The target is a bacterial arsenate reductase, a glutaredoxin-dependent enzyme that converts arsenate to arsenite. The site on it spans a helix face, neighbouring strands and loops, with a small hydrophobic patch among charged residues.

Target sequence: MIKIYHNPRCQKSRTALAYVEERDENIEVVEYLKNPPTAKELKEVLQLLKMKPMDIIRKKETLYIDSYKDKEFTDAQWISILAEHPVLIERPILINKNKAVIARDEATLKSF

The binder is a nanobody, which starts as: EVQLVESGGGLVQAGGSLRLSCVASGITISTHFMAWYRQPPGNERDWVATIYRRYIFYADSVKGRFTVSRDNAKNTLYLQMNSLEPEDTATYYCWDETNEIWGQGTLVTVSS

Predicted structure:
């Protein structure tokens, strides 16, 4: 079972879906902009990623630049912000039972 | 050489229906990311829907009204458009994401 947090308008997200679809495994596609992860789900994903919430923020987003850049928040507060504003979540995220990766380049895809 | 040829556009009354076709040559559309885009007069191209293998994704503005389908034997992509509104007026394009090839487009005009 592989889960992908997918944005169909994102080239890297489409590339990741094509990559995992070739692996003959069951794939769950989550369109996270329509069905956002909860704060609890994001915390679990961050643990599998071995990353801090700041590591998965799309920092070129206008919302981030205008409202959150240079602000200090705890990890719990950032997780709540990401759950409320899923546009800020970096994508795609590939998840299996043991690990997760943000699959934005070929090397990361191949490591998964 | 990859070619995409759209057809089925025309003038339709609001509330009406049209079916667009995109005949592909030089590729096997069942294994590619294929998409419909539309360009309203004087505006940028806007994403409508994407199909990849068994996965289909829609823009929120068309979900429930538009249906993408594929006939693999005819290598043809379809867009069934129901409950058409004047704001659906646009040139509709078929897009092969894998080869980055656009069709020529077919004009849909929805009158009130």
């Amino acid at each position: 079972m592989i889960k992908i947090y997918h944005n169909p308008r994102c080239q890297k997200s489409r590339t990741a879906l094509a990559y995992v679809e070739e692996r003959d495994e069951n794939i769950e596609v989550v369109e996270y902009l329509k069905n956002p992860p909860t704060a609890k789900e994001l915390k679990e994903v961050l643990q599998l990623l071995k990353m801090k919430p700041m590591d998965i923020i799309r920092k070129k987003e206008t919302l981030y630049i205008d409202s959150y850049k240079d602000k200090e928040f705890t990890d719990a507060q950032w997780i709540s912000i990401l759950a409320e504003h899923p546009v800020l979540i970096e994508r795609p995220i590939l998840i299996n039972k043991n690990k997760a990766v943000i699959a934005r380049d070929e090397a990361t895809l191949k490591s998964f | 050489e990859v070619q995409l040829v759209e057809s089925g556009g025309g003038l339709v009354q609001a509330g009406g229906s049209l079916r667009l076709s995109c005949v592909a040559s030089g590729i096997t559309i069942s294994t590619h990311f294929m998409a419909w885009y539309r360009q309203p007069p004087g505006n940028e191209r806007d994403w409508v829907a994407t199909i990849y293998r068994r996965y289909i994704f829609y823009a929120d503005s068309v979900k429930g009204r538009f249906t993408v389908s594929r006939d693999n034997a005819k290598n043809t992509l379809y867009l069934q458009m129901n409950s058409l509104e004047p704001e659906d007026t646009a040139t509709y394009y078929c897009w092969d994401e894998t080869n980055e090839i656009w069709g020529q487009g077919t004009l849909v005009t929805v009158s009130s």

All structures and binding effects described here are computed predictions, not measurements. Residues are numbered sequentially along each chain, not by an antibody scheme.

At the start, the binder's Phe33 in CDR1 and Tyr52, Tyr55 and Phe57 in CDR2 gather around the target's Leu17. Glu97 in CDR3 pairs with the target's Arg14, and framework Trp47 rests against the target's Pro8 and Arg9. Each step replaces binder residues in the working design, the best so far, and replacements are kept only if predicted binding improves.

Q: What happens with Tyr55Val, Tyr58Asn and Glu97Asp?

A: Predicted binding is much weaker. In the working design, Tyr55 lies against the target's Leu17 and Val29 and hydrogen-bonds to its Glu21. Tyr58 makes a backbone hydrogen bond with the target's Lys34, and Glu97 engages the target's Gln11 and Arg14. The variant cannot be placed reliably, so its contacts are unknown, but valine is probably too short to stand in for tyrosine.

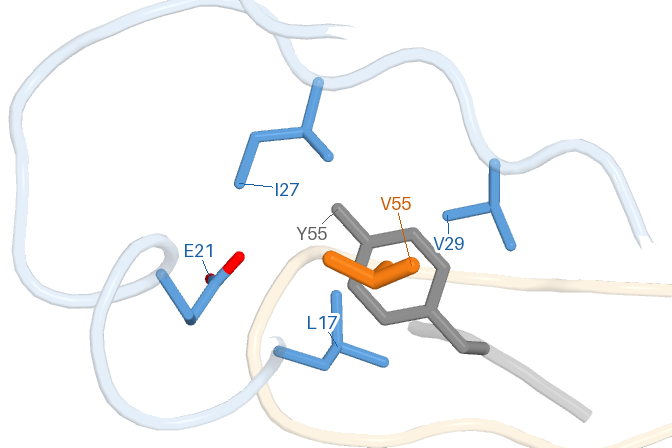
Tyr55Val, with the old side chain in gray, the new one in orange, and the target's Leu17, Glu21, Ile27 and Val29 in blue. These views use one predicted model apiece and draw its polar contacts as dashes; the text counts only contacts that most of the models share.

Q: How do Phe33Leu, Arg53Gln and Tyr55Arg fare?

A: This variant is expected to be a much weaker binder, and its position on the target is uncertain. It gives up two rings that touch the target's Leu17, as well as Arg53 beside the target's Glu21. Arginine at 55 could in principle pair with that glutamate, but is likely a poor cover for a hydrophobic patch.

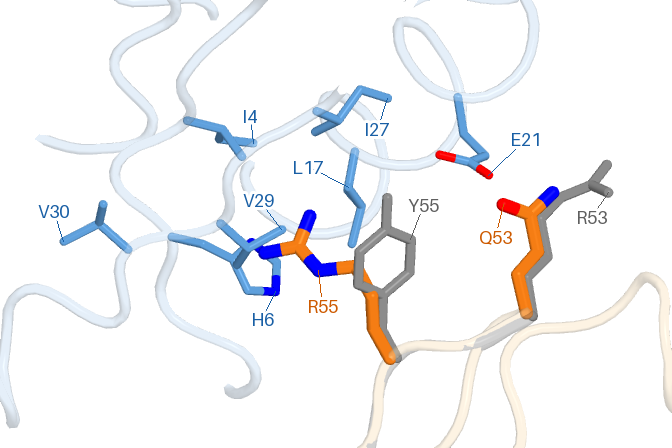
Tyr55Arg and Arg53Gln, overlaid on the earlier pose, near the target's Leu17, Glu21 and Val29.

Q: What does Glu100Lys do alone?

A: Predicted binding is stronger, and the replacement joins the working design. Glu100 in CDR3 has no lasting contact with the target, whereas Lys100 hydrogen-bonds to the target's Gln11. Lysine's long reach and its ability to donate a hydrogen bond plausibly explain the gain.

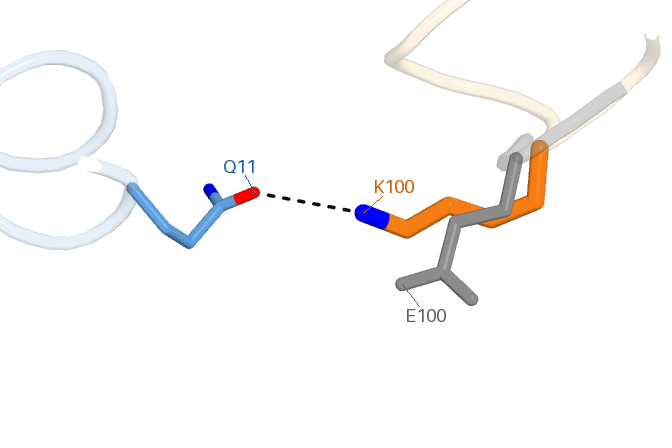
Glu100Lys beside the target's Gln11.

Q: What follows from Met34Ile, Arg53Lys and Glu97Asp?

A: The result is expected to be a stronger binder, so all three are carried forward. Position 34 makes no persistent target contact before or after, and Lys53 touches the target's Glu21 as arginine does. The shorter Asp97 keeps the salt bridge to the target's Arg14 but loses the hydrogen bond to its Gln11. Elsewhere, the binder's Lys100 now sits near the like-charged Arg14, and a salt bridge from framework Asp46 to the target's Arg9 disappears. These contacts do not explain the improvement.

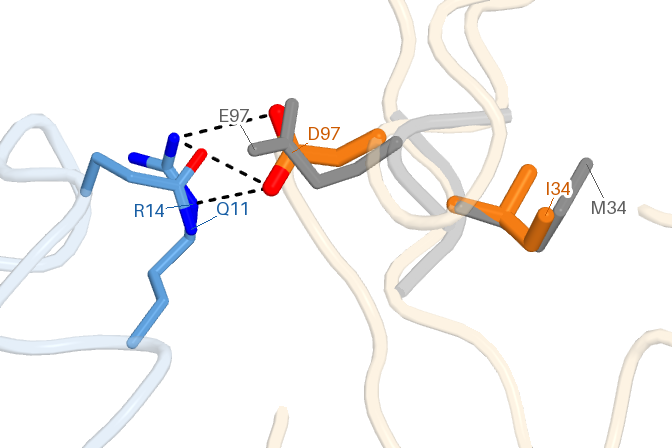
Glu97Asp and Met34Ile, with the target's Gln11 and Arg14.

Q: What about Tyr55Ile, Phe57Ile and Tyr58Lys?

A: Predicted binding is far weaker, and no dependable complex emerges. Phe57 normally spans the target's His6, Pro8, Leu17, Val29 and Glu31, next to the surface under Tyr55. Isoleucine is also hydrophobic, but its branched shape may not cover what a flat ring does. Any share owed to Tyr58Lys cannot be separated.

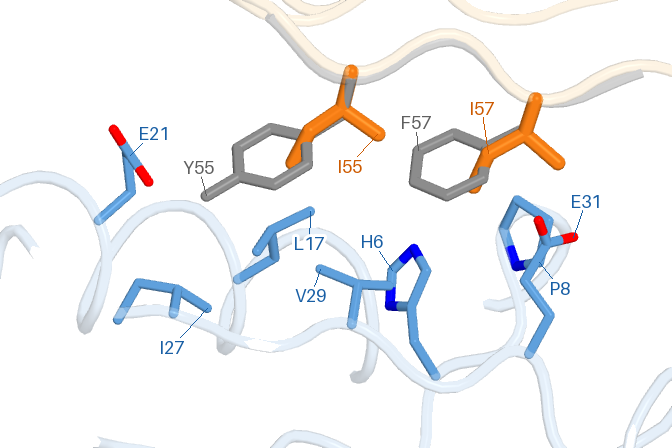
Tyr55Ile and Phe57Ile, overlaid on the earlier pose, with the target's His6, Leu17, Glu21 and Val29.

Q: What is the effect of Tyr55Phe by itself?

A: The variant is expected to be a much weaker binder. Phe55 still lies against the target's Leu17, Glu21 and Val29, but without a hydroxyl it cannot hydrogen-bond to Glu21. Since nothing else is replaced, that bond appears to be a major part of what tyrosine provides.

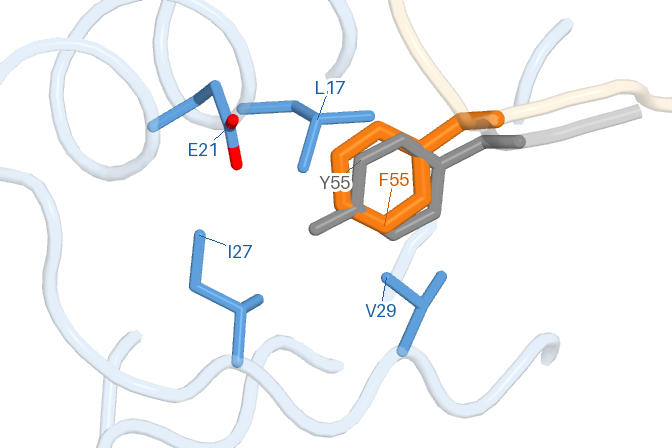
Tyr55Phe among the target's Leu17, Glu21, Ile27 and Val29.

Q: How does the design respond to Arg54Ser, Tyr55Phe and Phe57Ile?

A: Predicted binding is much weaker, with no trustworthy placement. In the working design, Arg54 hydrogen-bonds to the backbone of the target's Ile27, which serine may be too short to reach. The Phe57 ring goes too, although losing the Tyr55 hydroxyl could be enough to account for the decline.

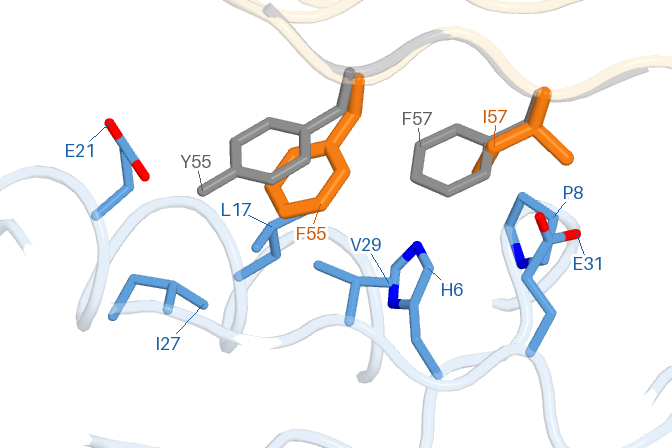
Phe57Ile and Tyr55Phe, overlaid on the earlier pose, near the target's Pro8, Leu17, Glu21 and Val29.

Q: What comes of Tyr52Val and Phe57Ala?

A: A far weaker binder is expected, and how it would sit is unclear. Tyr52 ordinarily covers Leu17, Ala18 and Glu21 on the target's helix, while Phe57 reaches across to the strands. Shrinking both probably removes too much contact surface, even with Tyr55 intact.

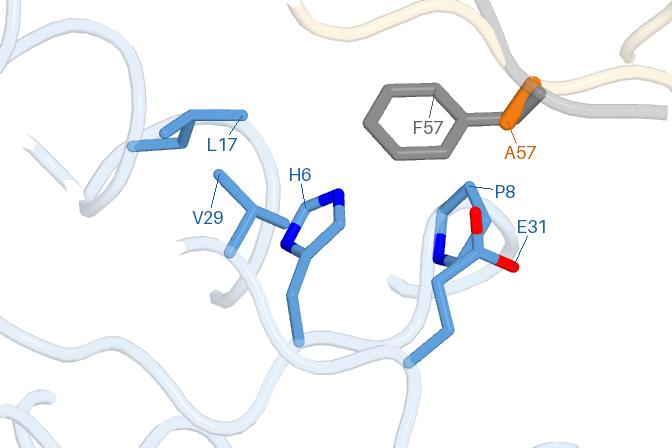
Phe57Ala facing the target's His6, Pro8, Leu17, Val29 and Glu31.

Q: What if the replacements are Tyr52Leu and Lys53His?

A: Predicted binding is much weaker, and the new contacts cannot be established. Both original residues touch the target's Glu21. Leucine lacks the broad face of a ring, and histidine is shorter than lysine and mostly uncharged, so either may suit this spot less well.

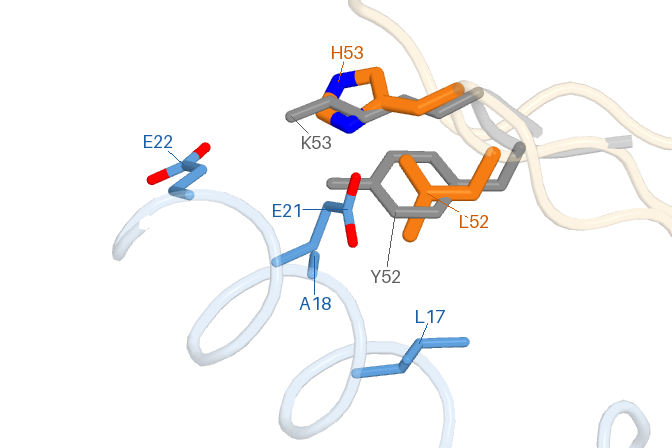
Tyr52Leu and Lys53His by the target's Leu17, Ala18, Glu21 and Glu22.

Q: Where do Tyr52Asn and Arg54Ser lead?

A: They give much weaker predicted binding and no well-defined complex. Small polar side chains replace both the ring on the target's helix and the arginine that reaches the backbone of the target's Ile27. Both interactions are plausibly lost.

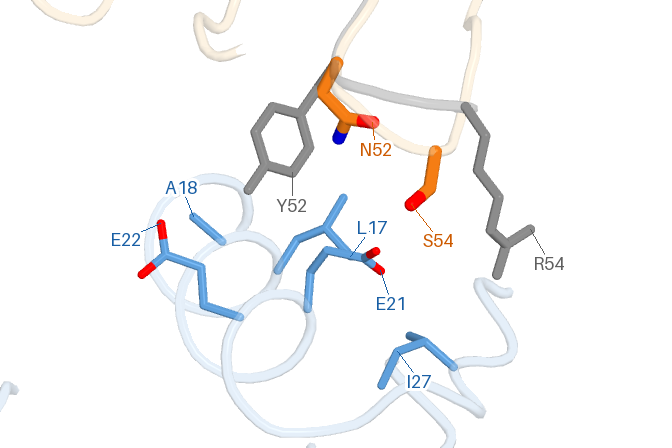
Tyr52Asn and Arg54Ser, overlaid on the earlier pose, with the target's Leu17, Ala18, Glu21 and Ile27.

Q: How do Phe33Tyr, Tyr55Gln and Tyr58Arg affect the design?

A: It is expected to be a much weaker binder, with an unresolved orientation. Glutamine can donate a hydrogen bond, but lacks the ring that Tyr55 lays over the target's Leu17 and Val29. Arg58 might also bring unwelcome positive charge toward the target's Lys34. This step isolates neither effect, nor that of Tyr33.

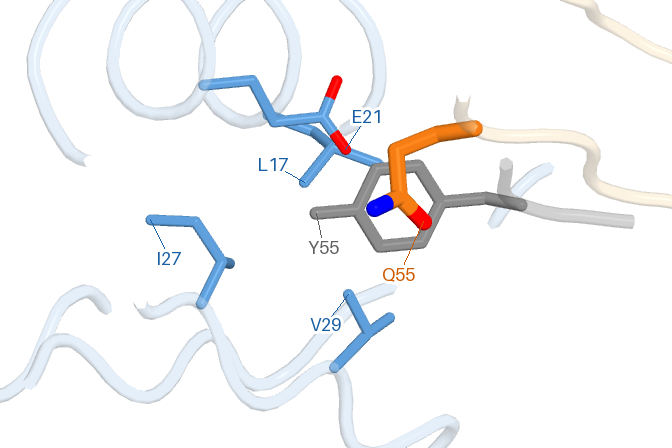
Tyr55Gln with the target's Leu17, Glu21, Ile27 and Val29.

Q: What results from Phe33Glu, Tyr55Arg and Phe57Arg?

A: Predicted binding is far weaker, and the nanobody finds no convincing position. All three original rings touch the target's Leu17. Charged groups are costly to withdraw from water, so they probably make poor neighbours for this leucine.

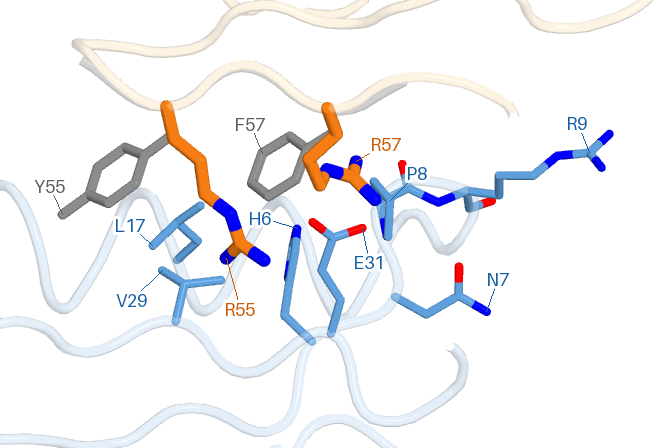
Phe57Arg and Tyr55Arg, overlaid on the earlier pose, near the target's His6, Pro8, Leu17 and Val29.

Q: What do Tyr52Val, Tyr55Leu and Phe57Tyr do together?

A: The variant is expected to be a much weaker binder, and its interface is uncertain. Valine offers the target's helix less surface, and leucine's side chain cannot hydrogen-bond to the target's Glu21. Whether tyrosine alone would be tolerated at 57 remains open.

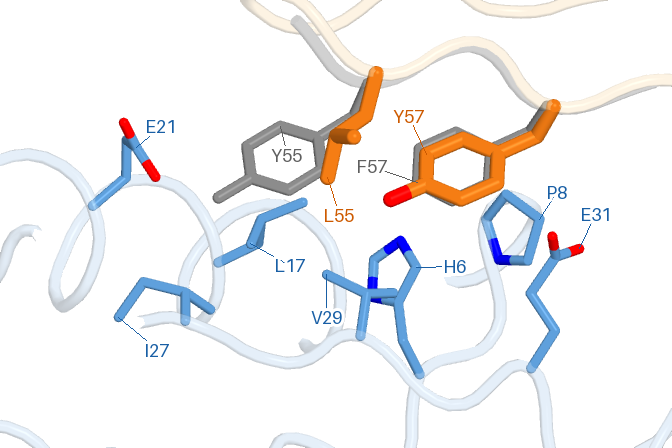
Phe57Tyr and Tyr55Leu, overlaid on the earlier pose, with the target's His6, Leu17, Glu21 and Glu31.

Q: What about Tyr52Asn with Asp97Glu?

A: Predicted binding is much weaker, without a reliable structure to inspect. Both glutamate and aspartate at 97 pair with the target's Arg14 in earlier designs. Losing the Tyr52 ring from the target's Leu17 and Ala18 is therefore the likelier cause.

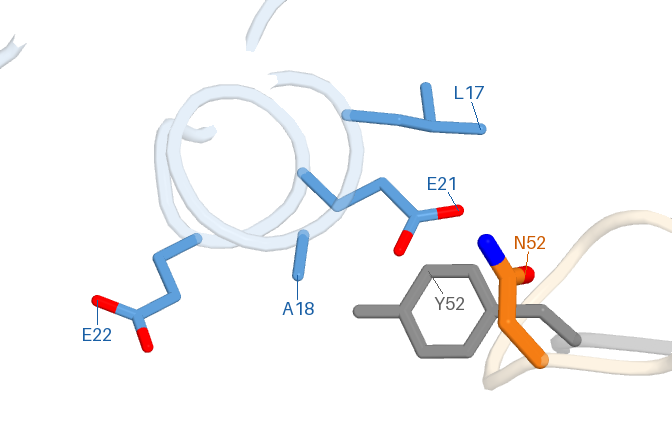
Tyr52Asn beside the target's Leu17, Ala18, Glu21 and Glu22.

Q: How do Phe33Tyr, Tyr55Arg and Lys100Val turn out?

A: A much weaker binder is expected, with no clear way of docking. Valine removes the positive charge near the target's Arg14, but also the group that bonds to its Gln11. The loss of Tyr55 may well dominate, leaving Tyr33 hard to judge.

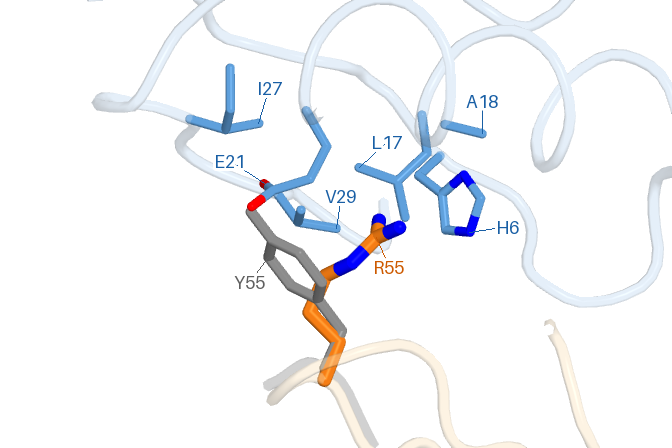
Tyr55Arg, overlaid on the earlier pose, among the target's Leu17, Glu21, Ile27 and Val29.

Q: What happens with Thr98Ala?

A: Predicted binding is about the same, and the working design keeps Thr98. Neither residue makes a sustained target contact from this CDR3 position, which fits the neutral result.

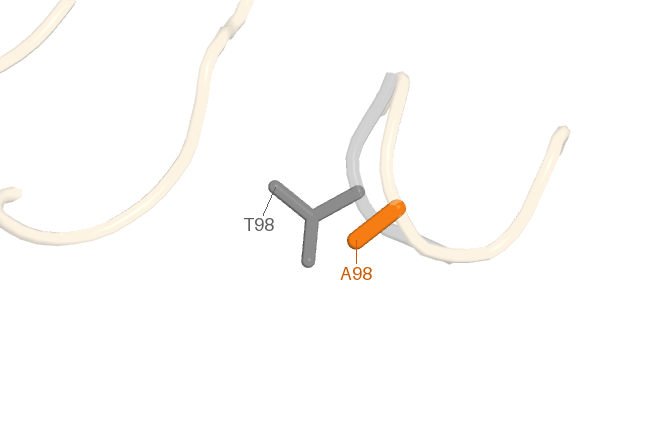
Thr98Ala, with no target residue near enough to be drawn.

Q: What follows from Phe33Gln and Tyr52Phe?

A: Predicted binding is stronger, and both enter the working design. Gln33 gives up phenylalanine's contact with the target's Leu17, but stays against the target's Arg14 and adds a hydrogen bond to its backbone. Phe52 still covers the target's Leu17, Ala18 and Glu21, suggesting that a hydroxyl is dispensable here. The salt bridge between framework Asp46 and the target's Arg9 also returns. The added polar contacts may explain the gain, though neither replacement can be credited alone.

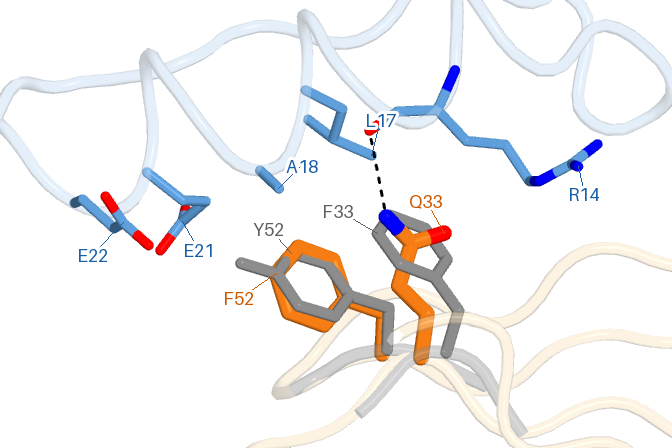
Tyr52Phe and Phe33Gln with the target's Arg14, Leu17, Ala18 and Glu21.

Q: What comes of Phe52Trp, Lys53Ile and Tyr55Arg?

A: This variant is expected to be a far weaker binder and cannot be positioned with confidence. Isoleucine cannot form the salt bridge that Lys53 now makes with the target's Glu21, and the Tyr55 hydroxyl that serves the same glutamate is gone. Tryptophan may be too bulky at 52, but the other replacements obscure its effect.

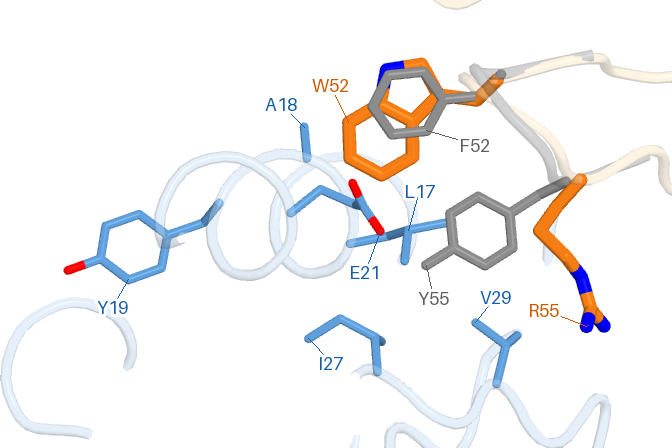
Tyr55Arg and Phe52Trp, overlaid on the earlier pose, near the target's Leu17, Ala18, Glu21 and Val29.

The best design overall carries Phe33Gln, Met34Ile, Tyr52Phe, Arg53Lys, Glu97Asp and Glu100Lys. It is expected to be a much stronger binder than the starting nanobody, and its interface is modelled with confidence.

Final sequence: EVQLVESGGGLVQAGGSLRLSCVASGITISTHQIAWYRQPPGNERDWVATIFKRYIFYADSVKGRFTVSRDNAKNTLYLQMNSLEPEDTATYYCWDDTNKIWGQGTLVTVSS

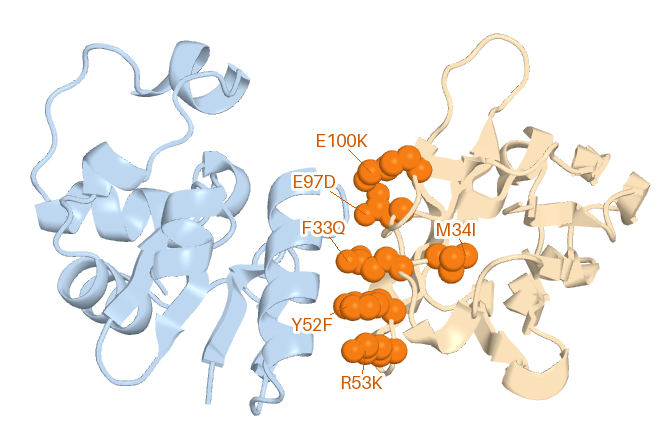
The whole final complex, with the target in pale blue, the binder in pale orange and the side chains that differ from the start as orange spheres.

Against this target, the predictions favor an aromatic CDR2 core around the target's Leu17: phenylalanine or tyrosine at 52, tyrosine at 55 and phenylalanine at 57. The evidence is clearest for Tyr55, whose hydroxyl bonds to the target's Glu21. Support for the other two rings comes from combined replacements. Beside this core, positive side chains at 53 and 54 complement the same glutamate, and Arg54 also reaches the backbone of the target's Ile27.

Around the core, the favored design has glutamine at 33 and aspartate at 97 to engage the target's Arg14, and lysine at 100 to bond with its Gln11. The framework contributes as well, with Asp46 and Trp47 at the target's Arg9 and Asp60 at its Lys34. The predictions argue against removing the Tyr55 hydroxyl, and against combinations that trade the CDR2 rings for aliphatic, small polar or charged side chains.